Q: The target is a bacterial PD(D/E)XK endonuclease domain-containing protein: MGVHFTKDKGDLGVAKVHADLAGKGFTVLFPVTEHAPFDLVAYARGEFHRLQVKYRSARAGAVKVHFRSTWADRHGTHTTPMDKDVVDFVSVYCPETDRCYYVRPGAHGTSVTLRIAPSRNGQQAGVLFADSFRDLPSQPMGDG

The starting minibinder is: QKLSPRQMSELELFMMALIATGMSPEEMVKKHPKLADEIYENVTDENFEEFLKDYPEKYREKVRKLWEEFKRAYREWKRSQ

All structures and binding changes here come from computation, not from measurement.

The first variant is Ser9Ile/Glu12Met/Met23Val, with two mutations in the binder's first helix and one in the following loop. The starting template has no reliable docked position, so the old residues have no known partners. Is this bad news for binding?

A: Yes, predicted binding suffers. The variant also lacks a dependable placement, so no contacts explain the drop, and none of the three mutations can be singled out.

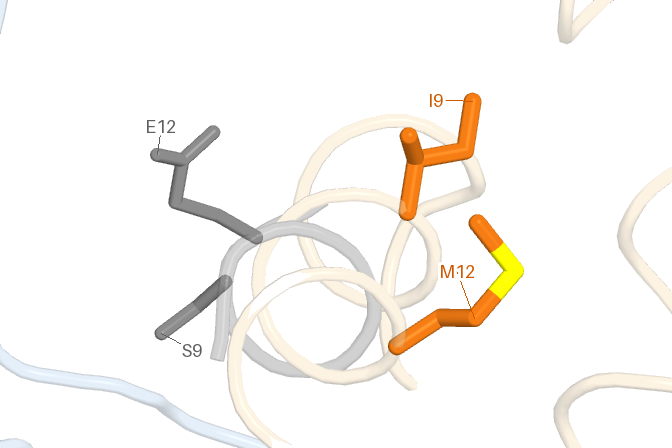
Glu12Met and Ser9Ile, with the old binder laid onto the new pose and no target residue near enough to draw; close-ups show old side chains in gray, new ones in orange and target residues in blue. Each close-up shows one of several predicted models, with close polar atoms joined by dashes; only those that persist from model to model count as bonds in the text.

Q: Arg6Tyr/Glu12Asp/Leu13Ile changes three first-helix residues, none with established contacts. Which label fits: beneficial, detrimental or neutral?

A: Detrimental, by prediction. The variant loses a positive charge, shortens an acid and moves a branch closer to the backbone, but its docking is too uncertain to say which matters.

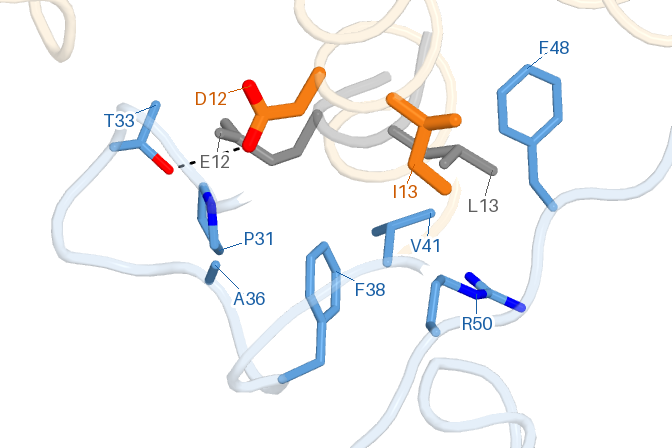
Leu13Ile and Glu12Asp, with target Pro31, Thr33, Phe38, Val41, Phe48 and Arg50.

Q: Pro5, early in that helix, has no assigned partner either. Claim: the Pro5Glu variant is a better binder than the template. Agree or disagree?

A: Disagree; it is predicted to be about equal. Glu5 does settle against the target's Val86, but that contact brings no evident gain, and the template stays.

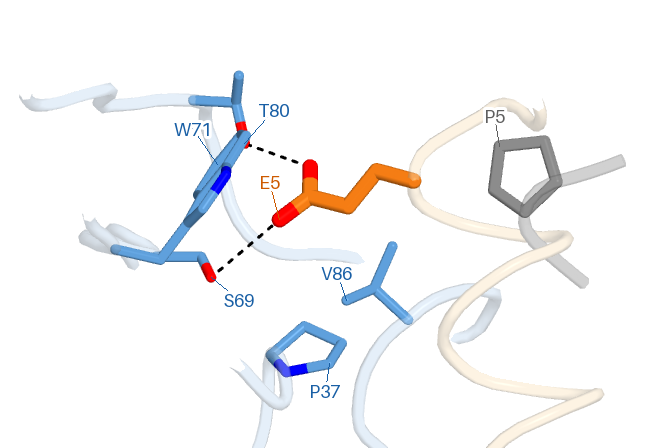
Pro5Glu, with target Pro37, Ser69, Trp71, Thr80 and Val86.

Q: Met16Tyr replaces a flexible first-helix side chain, its contacts unresolved, with an aromatic ring. Might this variant bind more poorly?

A: Yes, poorer binding is expected. Tyrosine is stiffer and bulkier than methionine and may be harder to accommodate, though without a trustworthy complex that is a guess.

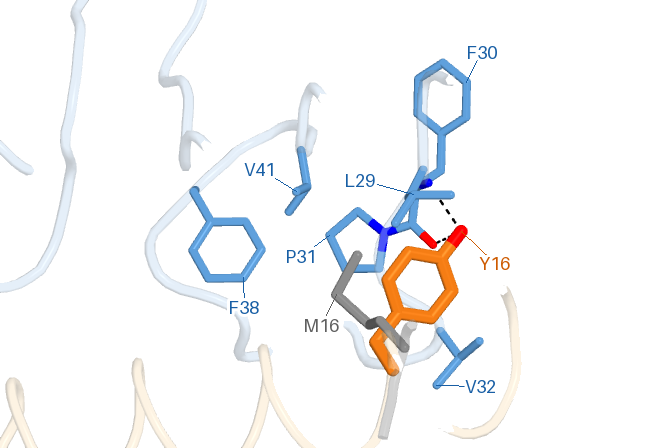
Met16Tyr, with target Leu29, Phe30, Pro31, Val32, Phe38 and Val41.

Q: Arg6 likewise has no defined partner in the template. True or false: the Arg6Trp variant would outperform it.

A: False, it is predicted to underperform. Tryptophan offers a broad ring in place of a positive charge, but no clear binding mode emerges to explain the loss.

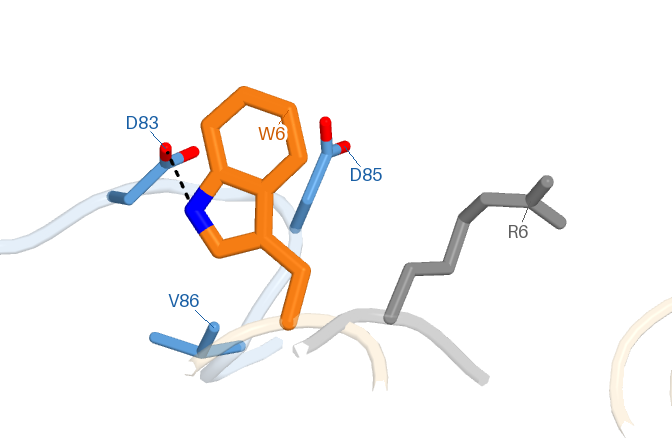
Arg6Trp, with target Asp83, Asp85 and Val86.

Q: Ser9Ala removes a hydroxyl from the first helix, where no contact can be assigned. Can it be regarded as beneficial for engaging the target?

A: No, in this template it is predicted to be inconsequential. The binder's position remains uncertain, and the starting sequence is retained.

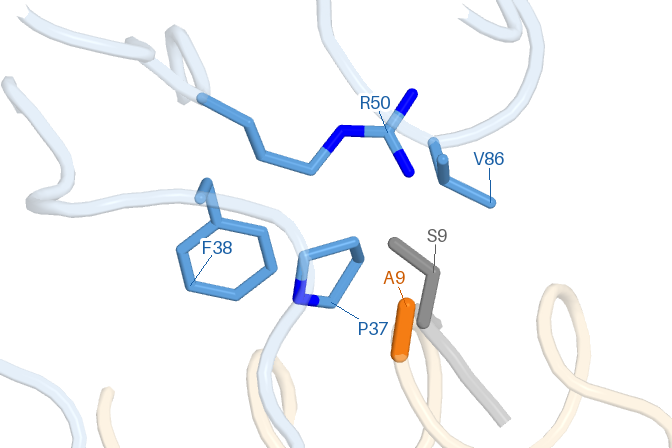
Ser9Ala, with target Pro37, Phe38, Arg50 and Val86.

Q: Glu10Asp/Ala17Ile/Ala20Gln shortens an acid and enlarges two alanines along the first helix, all without known partners. Is that bad news for binding?

A: No, good news: predicted binding rises, and this variant becomes the template. The binder now has a defined placement. Its Asp10 forms a salt bridge with the target's Arg50, and its Ile17 just grazes the target's Leu29. Gln20 lies against that same leucine and hydrogen-bonds to the backbone of the target's Phe30. These contacts plausibly fix the helix in place, although this comparison cannot divide the credit.

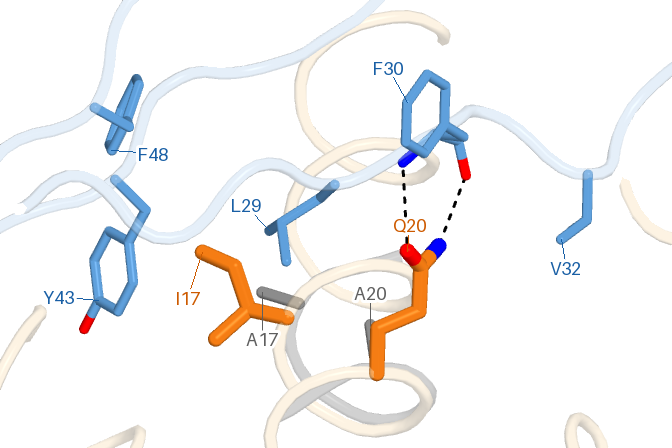
Ala20Gln and Ala17Ile, with target Leu29, Phe30, Val32, Tyr43 and Phe48.

Q: In the new template, the binder's Glu12 rests against the target's Thr33 and hydrogen-bonds to it. Is Glu12Gly beneficial, detrimental or neutral?

A: The prediction is detrimental. Gly12 keeps no lasting contact with the target. Elsewhere, the binder's Asp54 gains hydrogen bonds to the backbone of the target's Glu34, but this also brings like charges together. Losing the hold on that loop probably costs binding, and glycine may loosen the helix too.

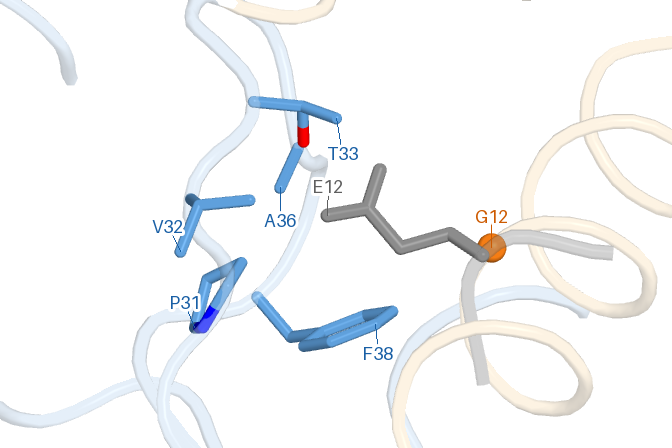
Glu12Gly, with target Pro31, Val32, Thr33, Ala36 and Phe38.

Q: Gln20Ala restores the binder's original residue where glutamine touches the target's Leu29 and bonds to its Phe30 backbone. Claim: this variant binds better than the template. Agree or disagree?

A: Disagree; it is predicted to bind worse, and the reliable placement disappears. Asp10 and Ile17 are still present in the binder, so this isolates a contribution from Gln20. Its amide likely anchors the helix through a backbone hydrogen bond that alanine's methyl group cannot make.

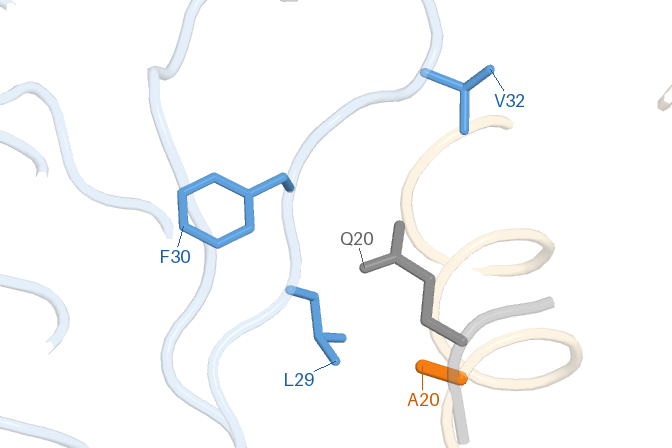
Gln20Ala, with target Leu29, Phe30 and Val32.

Q: The template's Ser9 now hydrogen-bonds to the target's Arg50 and touches its Val86. Might Ser9Ala be expected to bind more poorly in this setting?

A: No; it is predicted to bind far better, and it becomes the template. Ala9 nestles against the target's Pro37 and Val86, and the binder's Arg6 gains contact with Val86 as well. A methyl group probably suits these nonpolar neighbors better than a hydroxyl, and alanine favors helices. The same mutation is neutral in the starting sequence, which suggests it pays off only once other residues position the helix.

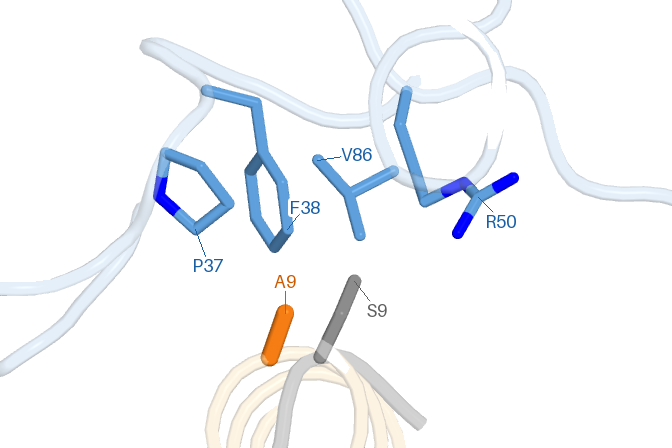
Ser9Ala, with target Pro37, Phe38, Arg50 and Val86.

Q: Next is Arg6Ile/Met16Phe/Pro56Trp. The binder's Arg6 lies along the target's Asp85 and Val86, forming a salt bridge with the aspartate. Met16 sits among the target's Leu29, Phe30, Pro31, Phe38 and Val41, while Pro56, in a binder loop, touches the target's Val32. True or false: this variant would outperform the template.

A: False, it is predicted to underperform by a wide margin, with no credible docking left. Isoleucine cannot form the salt bridge, and the larger rings may crowd sites already filled. That would fit the earlier losses with Arg6Trp and Met16Tyr, but the individual effects here are unknown.

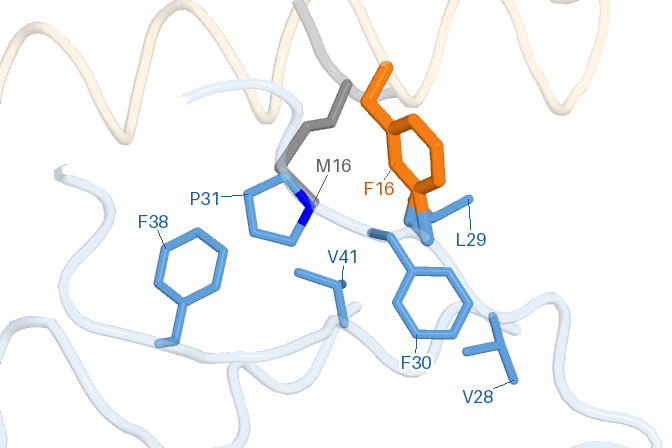
Met16Phe, with target Val28, Leu29, Phe30, Pro31, Phe38 and Val41.

Q: Asp54, in the binder's fourth helix, leans on the target's Thr33 and His35. Can Asp54Ser be regarded as beneficial?

A: No, the computed effect is negligible, so the template keeps Asp54. Ser54 touches the same residues and adds a hydrogen bond to the target's His35, while the binder's Ala9 loses contact with the target's Val86. These changes may offset each other, and the charge at position 54 appears dispensable.

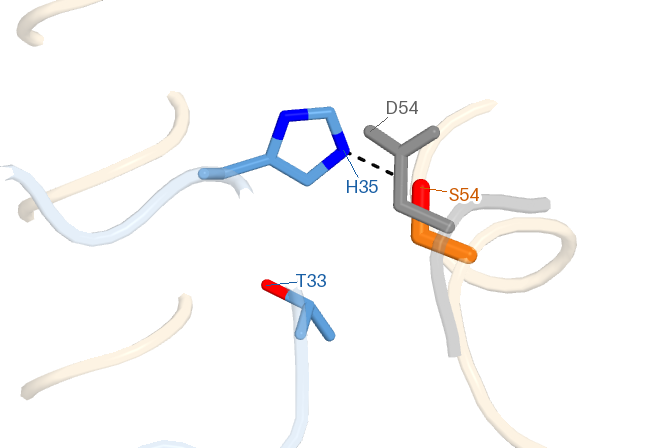
Asp54Ser, with target Thr33 and His35.

Q: The binder's Leu13 sits against Val41 and Phe48 on the target's strands. Its Lys31 and Tyr59, in the second and fifth helices, make no persistent contact. Is Leu13Phe/Lys31Leu/Tyr59Ser bad news for binding?

A: Yes, predicted binding suffers badly. Phe13 keeps leucine's partners and reaches the target's Phe38 and Arg50, Leu31 meets the target's Gly46 and Phe48, and Ser59 stays unengaged. The binder's Met8 also picks up the target's His35. However, the binder's Ile17, Thr21 and Met23 all leave the target's Tyr43, with Ile17 and Met23 moving to its Phe48. The interface seems to shift into a poorer fit, though any of the three mutations could contribute.

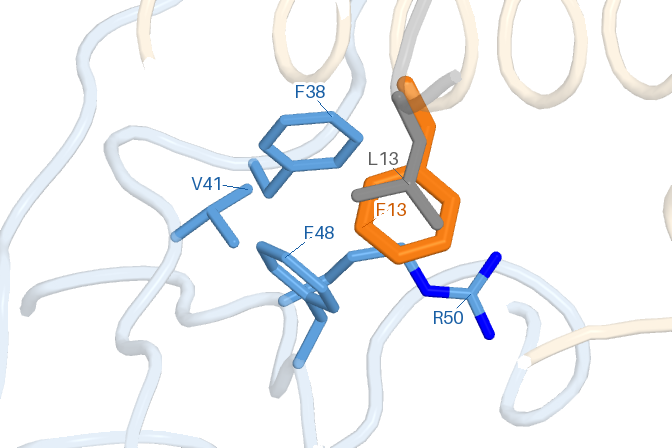
Leu13Phe, with target Phe38, Val41, Phe48 and Arg50.

Q: Arg6His/Leu13Trp/Asp54Ser alters the binder residues that meet the target's Asp85 and Val86, its Val41 and Phe48, and its Thr33 and His35, respectively. Beneficial, detrimental or neutral?

A: Strongly detrimental in the prediction, and the binder no longer docks convincingly. Asp54Ser is neutral alone, so suspicion falls on the other two. Histidine is shorter than arginine and mostly uncharged, making it a poor salt-bridge partner, and tryptophan may be too large for leucine's site.

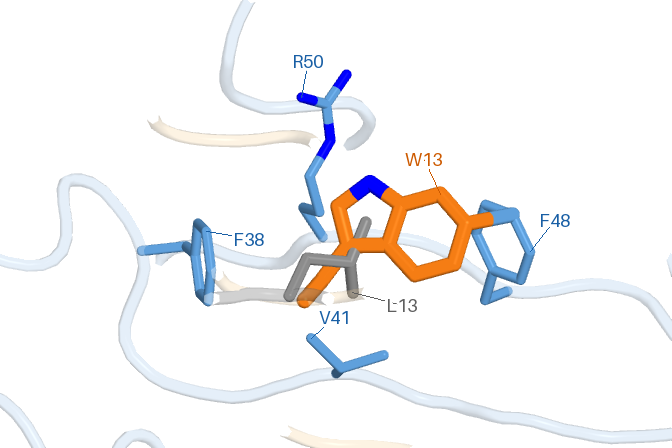
Leu13Trp, with target Phe38, Val41, Phe48 and Arg50.

Q: Leu13Tyr changes only the binder's leucine beside the target's Val41 and Phe48. Claim: this variant is a better binder than the template. Agree or disagree?

A: Disagree; it is predicted to bind far worse. Tyr13 touches the target's Phe38, Val41, Phe48 and Arg50, just as phenylalanine does. Again the binder's Ile17 and Met23 trade the target's Tyr43 for its Phe48, and Met8 reaches the target's His35. The binder's Ala9 also loses the target's Val86. A single mutation reproduces much of the earlier rearrangement, suggesting that a ring here pushes the helix out of its preferred seat. Touching more residues need not mean fitting better.

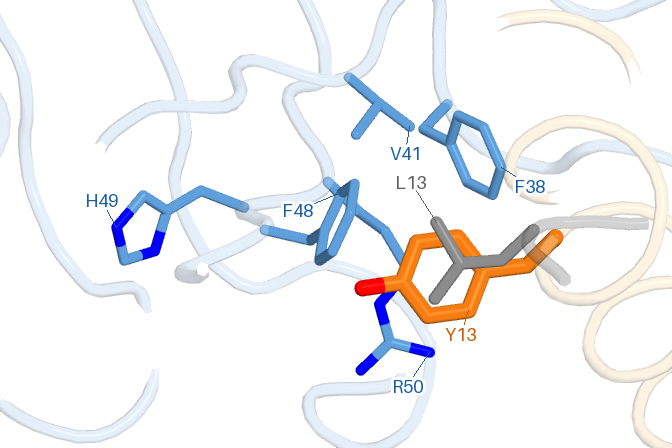
Leu13Tyr, with target Phe38, Val41, Phe48, His49 and Arg50.

Q: The template's Glu12 lies against the target's Pro31 and Thr33, hydrogen-bonding to the Thr33 side chain and the backbone of Val32 and Thr33. Might the Glu12Arg variant bind more poorly?

A: Yes, much poorer binding is expected, with no dependable placement remaining. Glutamate's carboxylate can accept hydrogen bonds from backbone amides and a threonine hydroxyl, whereas arginine's longer, positive side chain is a donor. The loop likely needs an acceptor with the right reach. That also fits the losses with glycine and, less directly, with the combinations containing methionine or aspartate here.

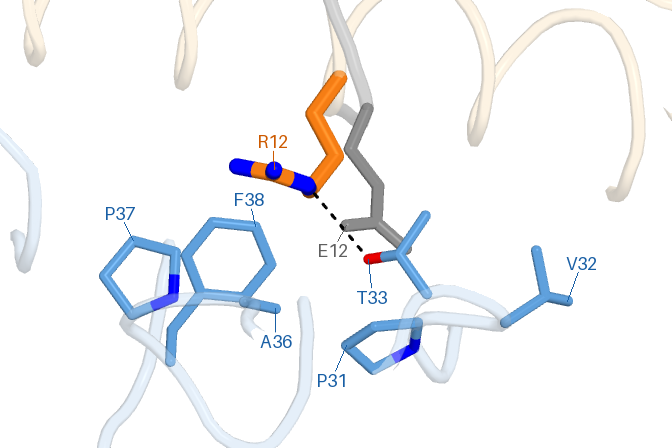
Glu12Arg, with target Pro31, Val32, Thr33, Ala36, Pro37 and Phe38.

Q: Which design is best overall?

A: The template carrying Ser9Ala/Glu10Asp/Ala17Ile/Ala20Gln, which has a confidently modelled interface and is predicted to bind far better than the start: QKLSPRQMADLELFMMILIQTGMSPEEMVKKHPKLADEIYENVTDENFEEFLKDYPEKYREKVRKLWEEFKRAYREWKRSQ

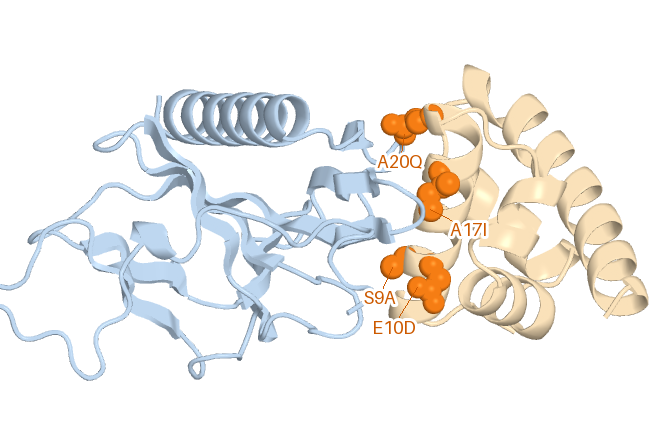
The final complex, with the target in pale blue, the binder in pale orange and side chains that differ from the start as orange spheres.

Q: What does this target want from a binder?

A: The predictions favor a helix with a nonpolar center and well-placed polar anchors. In the center, the binder's Leu13 fits against the target's Val41 and Phe48, and its flexible Met16 fills the patch around the target's Leu29, Pro31 and Phe38. Position 9 favors a small, nonpolar alanine beside the target's Pro37 and Val86.

The anchors are Glu12, accepting hydrogen bonds from the target's loop at Val32 and Thr33, Gln20, bonding to its Phe30 backbone, and Arg6, pairing with its Asp85. Asp10 is carried along, but its salt bridge is not among the final contacts.

Around these, the binder's Ile17, Thr21, Met23 and His32 gather on the target's Tyr43, with His32 hydrogen-bonding to it. The binder's Asp54, Tyr55 and Pro56 cover the target's loop from Val32 to His35, and serine serves about equally well at 54.

The predictions argue against aromatic rings at binder position 13 and, less firmly, against rings at 16 or losing the arginine at 6. They also disfavor trimming Gln20 and removing or reversing the charge of Glu12.